Q: The target is a nuclear transport factor 2 family protein from Flavobacteriaceae, with this sequence: MNPKKVLAKKYFIAFHNGNINEVHSYLTEDCMVQYGIEKPIKAREFFKQTAVMISTLKFETRNFYTSPNSNKVLVDFSYTTPNTEKDTSKTIDAIDIISFDRNNKIKNITVIPNQ

The starting minibinder is: GYTAEQVLDPVSFLFRAQHGNIERTVDLVLGFLKGLRVETLREALAEETDPQKREVIRRLIARVEERARQ

Modelled complex:
């Protein structure tokens, strides 16, 4: 099995379980996250800012795609927002493009929501 | 919506993952990026230099335009 695929799966499990210290163990110190068209920010800031919101989401992971000689893994998934007084629950399809450095640490995560 | 780079990156990755299969790449991109707009695809096409990846993008444009007529 491609080691980057295994690491991407472990990252997603840790992320879904809210195990933030474990999440950071898979990342480079300077890892960047870009959500949609927003400006990339450091992963530590992204997860700090979004931890509560992420804990309210339900995630479904469908597939992990790898390519030979690529430092990337593409993840096909969805997330479902909770019902609130103001907003009806929505399921949003998205992909992550997870980029690894040469030490198999995640250096970049680009989240492309299908909205 | 999407930026042009958010189209180019998955196109490039999936084209390689599909071993240069244009049609399979088009199908996967459409499945993943359902809200693609022709404007964004034309921007991506303007930036892409590889002839086969350009063909992927041209077919994406055709698919999006066909969908809009239905």
């Amino acid at each position: 099995m491609n080691p980057k695929k295994v690491l991407a799966k472990k990252y997603f499990i840790a992320f879904h379980n809210g195990n933030i210290n474990e999440v950071h163990s898979y990342l480079t110190e300077d890892c960047m996250v870009q959500y949609g068209i927003e400006k990339p920010i450091k992963a530590r800031e992204f997860f700090k800012q979004t931890a509560v919101m992420i804990s309210t989401l339900k995630f479904e992971t469908r597939n992990f795609y790898t390519s030979p000689n690529s430092n990337k893994v593409l993840v096909d998934f969805s997330y479902t927002t909770p019902n609130t007084e103001k907003d009806t629950s929505k399921t949003i399809d998205a992909i992550d493009i997870i980029s690894f450095d040469r030490n198999n640490k995640i250096k970049n995560i680009t989240v492309i929501p299908n909205q | 919506g999407y930026t042009a780079e958010q189209v180019l990156d998955p196109v490039s990755f999936l084209f390689r993952a599909q071993h240069g299969n244009i049609e399979r790449t088009v199908d996967l991109v459409l499945g993943f990026l359902k809200g693609l707009r022709v404007e964004t695809l034309r921007e991506a096409l303007a930036e892409e230099t590889d002839p086969q990846k350009r063909e992927v993008i041209r077919r994406l444009i055709a698919r999006v335009e066909e969908r809009a007529r239905q």

A: All structures and outcomes here are computed by a structural model, and none has been verified by measurement.

Q: What does P10V/A17V, in the binder's first helix, do?

A: It is predicted to leave binding about the same, so the parent sequence stays. Binder Pro10 rests against target Ile97, whereas Val10 only grazes Ile97 and Ile112. Val17 sits more loosely against target Ser67 than alanine does, and binder Asp9 loses its salt bridge to target Lys72.

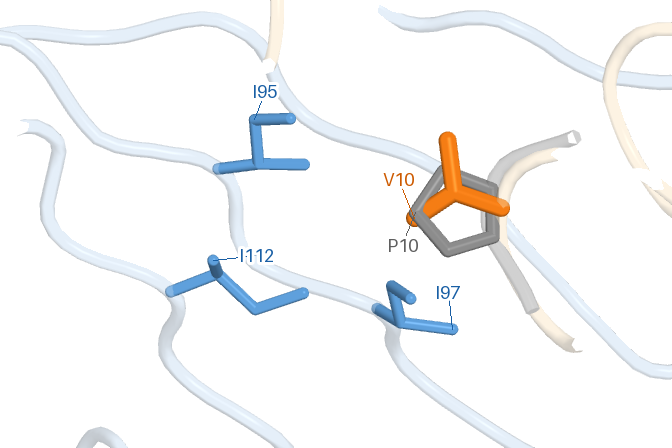
P10V beside target Ile95, Ile97 and Ile112, with the old side chain gray, the new one orange and target residues blue. In every panel, a dashed line is a polar contact in that particular model; the description keeps to bonds found in a majority of the models.

Q: And P10V/R16E, in the same helix?

A: This pair is predicted to boost binding greatly and becomes the parent sequence. Val10 lightly touches target Ile95, Ile97 and Ile112. Binder Arg16 skims the target loop from Ser67 to Ser70, while Glu16 brushes only Ser67. Reversing the charge may suit a region near target Lys72, and removing proline may steady the helix, but neither change is tested alone.

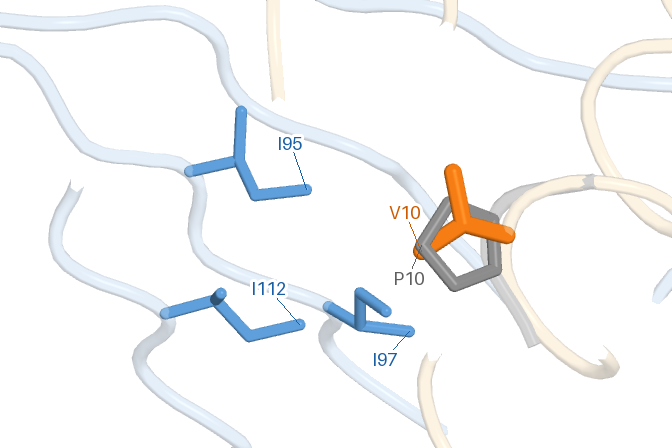
P10V with target Ile95, Ile97 and Ile112.

Q: What about F13Q/L33V, in the first helix and the loop after the second?

A: It is predicted to diminish binding sharply, and the model cannot place the binder reliably. In the parent sequence, Phe13 nestles among target Tyr65, Thr66, Ser70, Lys72, Val73 and Leu74, while Leu33 just reaches target Ile95, Ile112 and Asn114. Polar glutamine probably fills that partly greasy site poorly, though L33V may contribute.

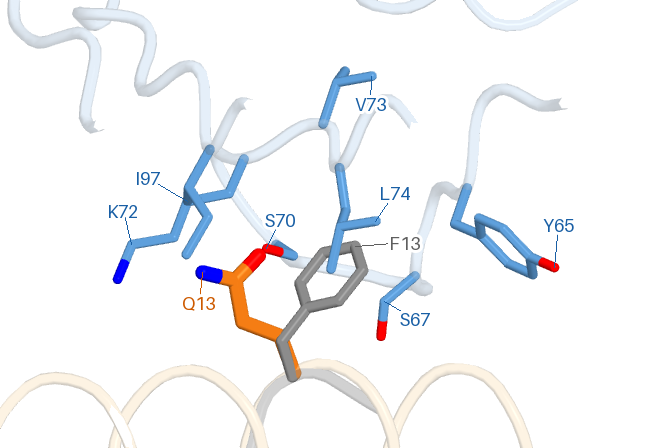
F13Q, with the variant laid onto the earlier design's pose, among target Tyr65, Ser67, Ser70, Lys72, Val73, Leu74 and Ile97.

Q: How does E16I fare?

A: The change is predicted to diminish binding, so Glu16 stays. Isoleucine lies more closely against target Ser67, and the backbones of binder Gly31 and Phe32 gain hydrogen bonds to target Asn114. Those gains don't explain the loss. Perhaps this polar edge of the target prefers a charged, water-friendly neighbor.

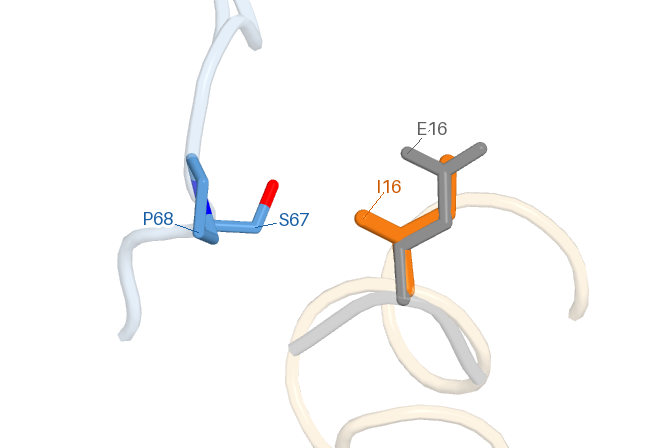
E16I next to target Ser67 and Pro68.

Q: What does Q18E do, near the end of the first helix?

A: Predicted binding holds steady, and the parent sequence keeps Gln18. Glutamine and glutamate are similar in shape, and each makes only glancing contact with target Tyr65.

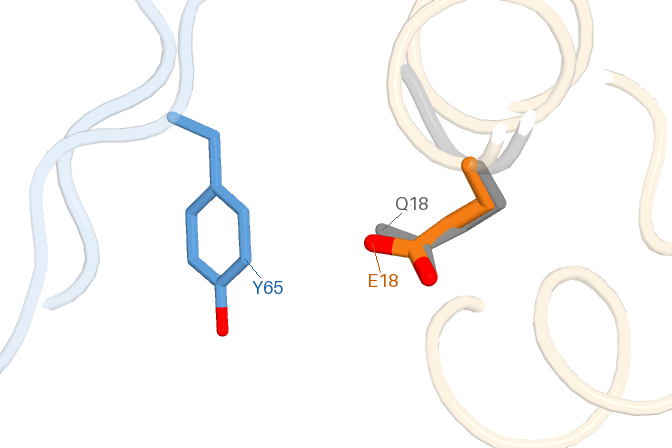
Q18E beside target Tyr65.

Q: And F13Y/H19F?

A: The pair is predicted to diminish binding severely, leaving no dependable pose. Binder His19, in the loop after the first helix, has no lasting target contact, whereas Phe13 is closely surrounded by the target. Tyrosine's added hydroxyl is the likelier cause, though this variant cannot separate the changes.

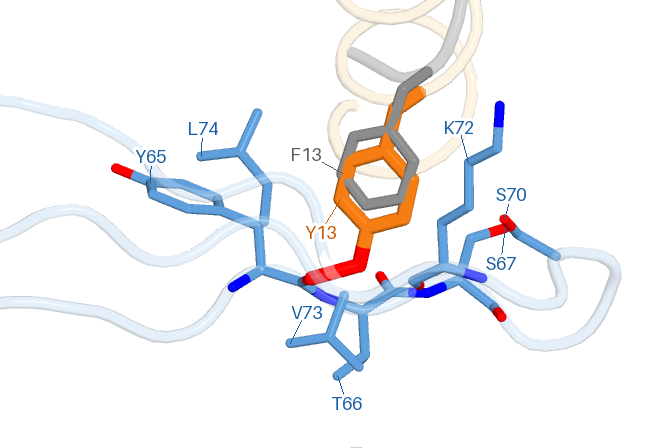
F13Y among target Tyr65, Thr66, Ser67, Ser70, Lys72, Val73 and Leu74.

Q: What about H19F alone?

A: It is predicted to leave binding essentially unchanged and is not kept. Neither side chain steadily engages the target, although binder Gly31 gains a backbone hydrogen bond to target Asn114. This points to F13Y as the source of the previous loss.

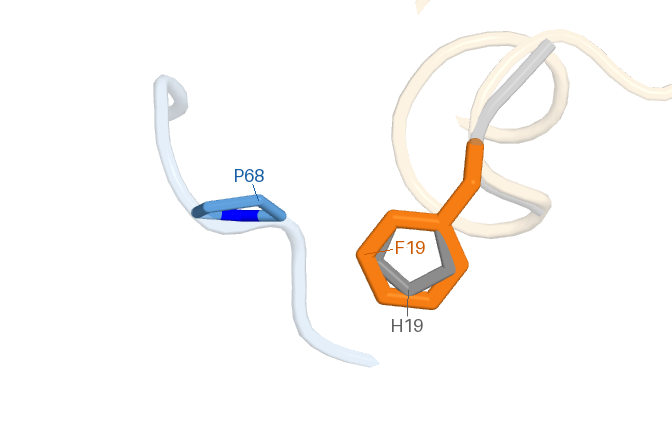
H19F near target Pro68.

Q: What happens with Y2L/F13Y, which includes a change in the binder's opening loop?

A: This is predicted to diminish binding greatly, and the binder's placement is uncertain. Leucine gives up the ring that binder Tyr2 lays against target Ile112 and cannot form a side-chain hydrogen bond to target Asn114. Still, both variants with Tyr13 fare alike, suggesting that its site lacks room or a partner for the hydroxyl.

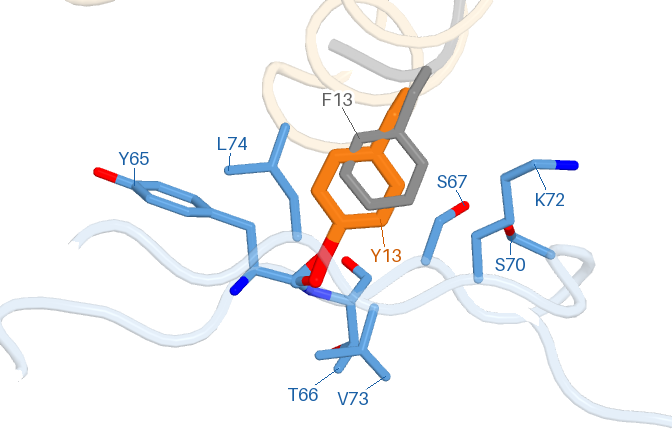
F13Y with target Tyr65, Thr66, Ser67, Ser70, Lys72, Val73 and Leu74.

Q: How about L14M, in the first helix?

A: It is predicted to boost binding and joins the parent sequence. Binder Leu14 contacts target Leu74, while Met14 reaches both Leu74 and Tyr65. The longer, flexible side chain probably covers this hydrophobic patch on the target's sheet more fully. Binder Gly31 also gains a backbone hydrogen bond to target Asn114.

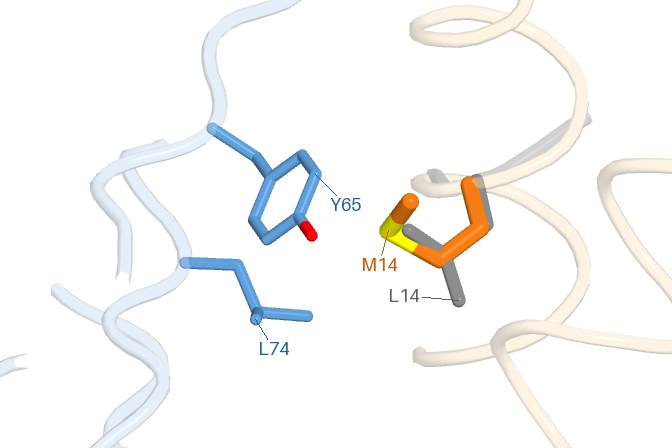
L14M against target Tyr65 and Leu74.

Q: And G1T/F13L?

A: The prediction is for little change in binding, so the parent sequence stands. Thr1 settles against target Ile37, which glycine only skims. Leu13 keeps close contact with just Lys72 of Phe13's target neighbors.

Elsewhere, binder Asp9 and Val10 meet target Lys72 and Leu74 respectively, and binder Glu16 hydrogen-bonds to target Ser67. Binder Tyr2 loses its hydrogen bond to target Asn114, and binder Lys34 its salt bridge to target Asp93. The gains may offset the losses, and in this pairing a nonpolar residue without a ring is tolerated at position 13.

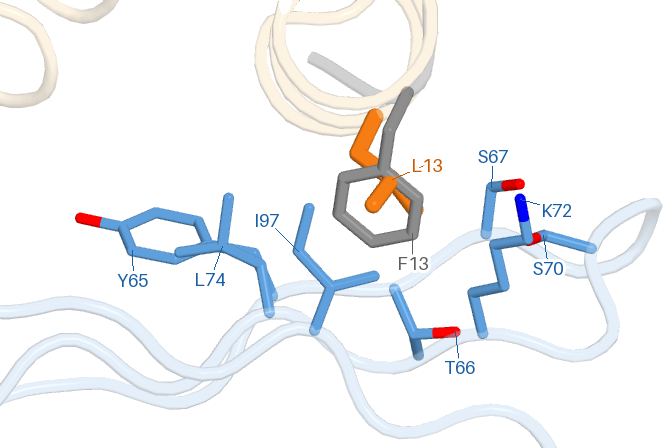
F13L among target Tyr65, Thr66, Ser67, Ser70, Lys72, Leu74 and Ile97.

Q: What does A17G do, late in the first helix?

A: It is predicted to diminish binding substantially and is set aside. Binder Ala17 lightly touches target Thr66 and Ser67, while Gly17 makes a backbone hydrogen bond to Ser67. The contacts don't account for the loss, but glycine's flexibility may weaken the helix that presents Phe13 and Met14.

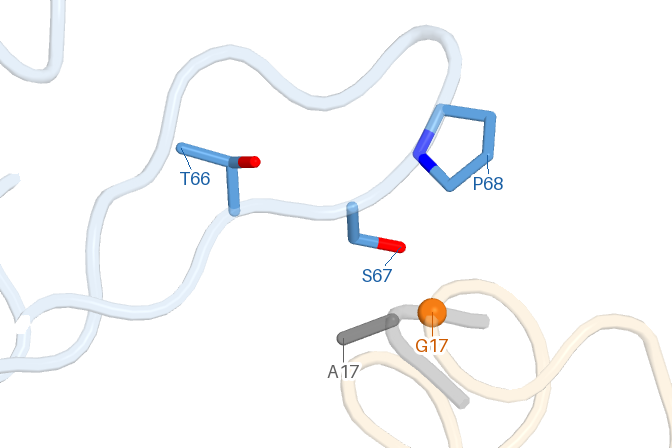
A17G near target Thr66, Ser67 and Pro68.

Q: What about S12A/L28I, one change in each of the first two helices?

A: Together they are predicted to boost binding, and both enter the parent sequence. Binder position 12 has no steady target contact either way, though alanine generally favors helices. Ile28 presses against target Tyr65, which Leu28 only brushes.

The binder's opening loop also rearranges. Gly1 forms backbone hydrogen bonds with target Asn114 and Gln115, and Tyr2 leans on Asn114 instead of hydrogen-bonding to it. Binder Thr3 leaves target Ile37, and binder Gln6 loses its hydrogen bond to target Gly36. Neither change can be credited separately.

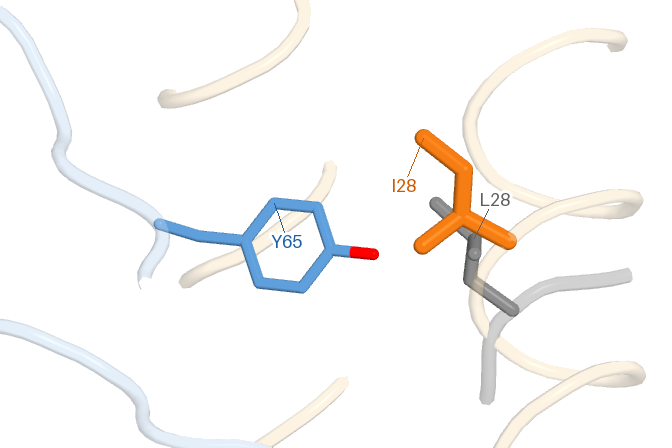
L28I beside target Tyr65.

Q: How does V10I compare?

A: This change is predicted to diminish binding, so Val10 remains. Valine sits lightly against target Leu74, Ile97 and Ile112, while isoleucine makes firmer contact with Leu74 and Ile112. The contacts alone don't explain the result, though the extra bulk may hinder the helix from seating well.

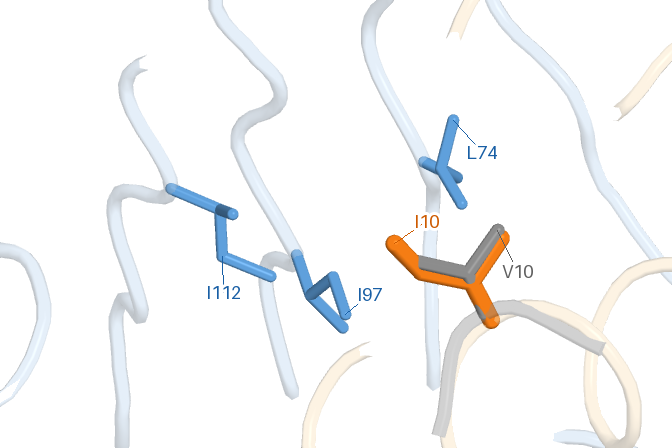
V10I with target Leu74, Ile97 and Ile112.

Q: What does Q18E do in the current parent sequence?

A: Here it is predicted to diminish binding and is not adopted. Either residue still only grazes target Tyr65. Binder Gly1 and Tyr2 lose their new contacts with the target's tail at Asn114 and Gln115, while binder Thr3, Gln6 and Asp9 regain theirs with target Ile37, Gly36 and Lys72, respectively. The same change is neutral in the earlier sequence, so its effect seems to depend on context.

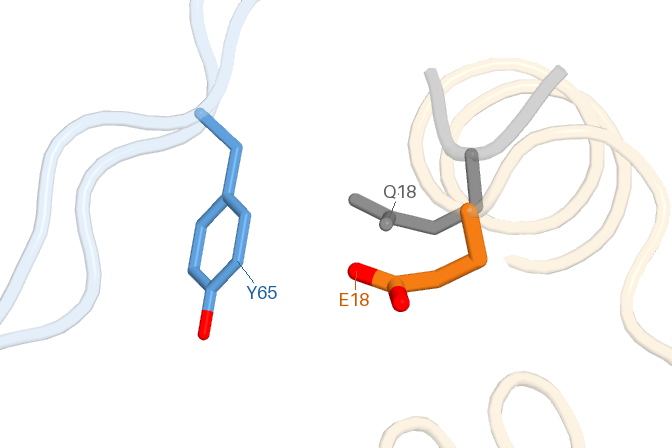
Q18E next to target Tyr65.

Q: And Q6P/K34F, in the first helix and the loop after the second?

A: The pair is predicted to diminish binding greatly. Pro6 keeps Gln6's contact with target Ile112, but proline may distort the helix. Binder Lys34 lies near the like-charged target Arg62, while Phe34 removes that pairing and rests against target Asp93, a poor partner for a greasy ring. Position 34 keeps its backbone hydrogen bond to target Asn114, but binder Gly1 loses its own. Either change could be responsible.

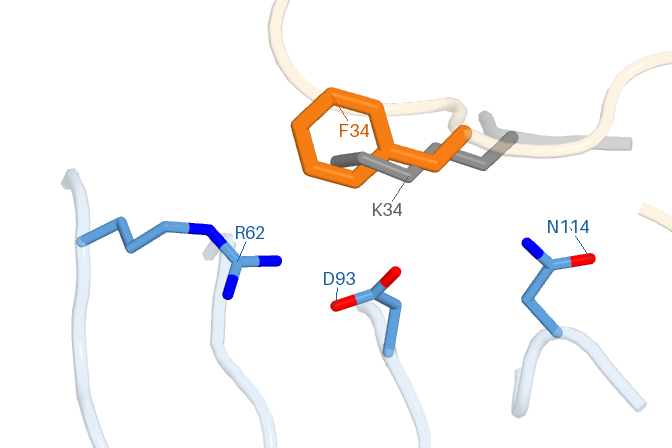
K34F among target Arg62, Asp93 and Asn114.

Q: What about A17L/K34S?

A: A large drop in binding is predicted, so the parent sequence is retained. Leu17 reaches target Tyr65, whereas Ala17 skims Thr66 and Ser67. Ser34 keeps the backbone hydrogen bond to target Asn114 and adds another through its side chain. The binder's opening loop shifts, trading Gly1's bonds to the target's tail for contacts through Tyr2, Thr3 and Gln6. Leucine's bulk may displace the helix, or lysine's charge may be missed.

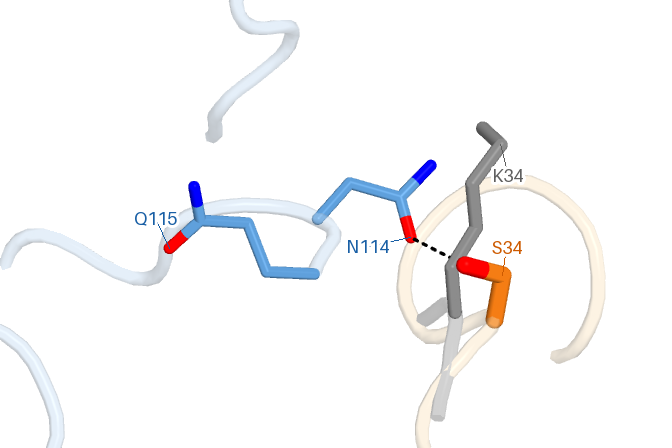
K34S near target Asn114 and Gln115, with the old binder laid onto the new pose.

Q: How does Q6E/K34M fare?

A: It is predicted to diminish binding sharply and is not carried forward. Glu6 still contacts target Ile112, Met34 keeps the backbone hydrogen bond to target Asn114, and binder Leu33 gains contact with target Ile95. Binder Gly1 again loses its bond to Asn114. Every variant lacking Lys34 fares much worse, perhaps because its charge complements target Asp93 despite nearby Arg62, but each also carries another change.

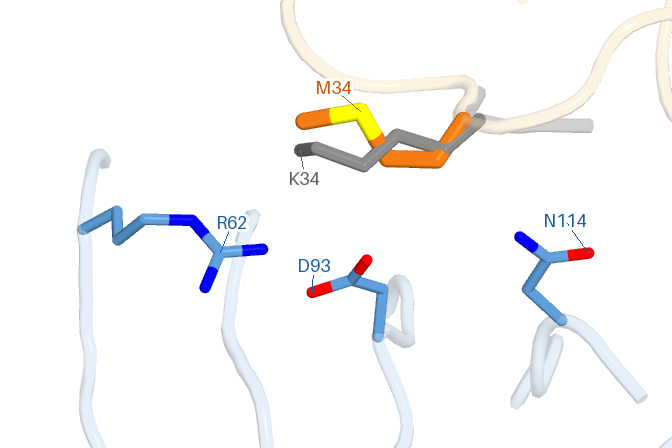
K34M with target Arg62, Asp93 and Asn114.

Q: Which design comes out best overall?

A: The one carrying P10V/S12A/L14M/R16E/L28I, which is predicted to bind far better than the start and has a confidently modelled interface: GYTAEQVLDVVAFMFEAQHGNIERTVDIVLGFLKGLRVETLREALAEETDPQKREVIRRLIARVEERARQ

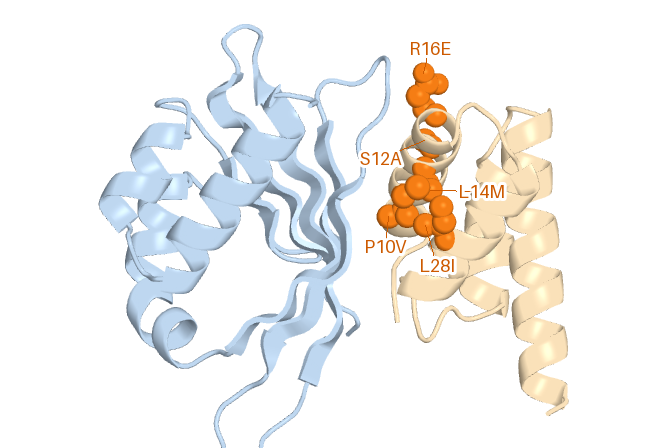
The whole final complex, with the target pale blue, the binder pale orange and side chains that differ from the start as orange spheres.

Q: What does this target want from a binder?

A: The predictions favor nonpolar coverage of the target's sheet around Tyr65 and Leu74. Binder Phe13 sits at the center, with Met14 and Ile28 against Tyr65 and Phe32 spanning Tyr65, Leu74, Asp76 and Ile95. At the target's far end, they favor binder Tyr2 and Gln6 against Ile112, with backbone hydrogen bonds from binder Gly1 to Asn114 and Gln115 and from binder Lys34 to Asn114.

Along the binder's first helix, they favor valine over isoleucine at position 10, glutamate over isoleucine at 16, beside target Ser67, and a small helix-forming residue such as alanine at 17. They weigh against glycine at 17, glutamate at 18 in the final sequence and, on evidence from paired changes, glutamine or tyrosine at 13 and replacing Lys34. Added contacts alone do not reliably improve predicted binding.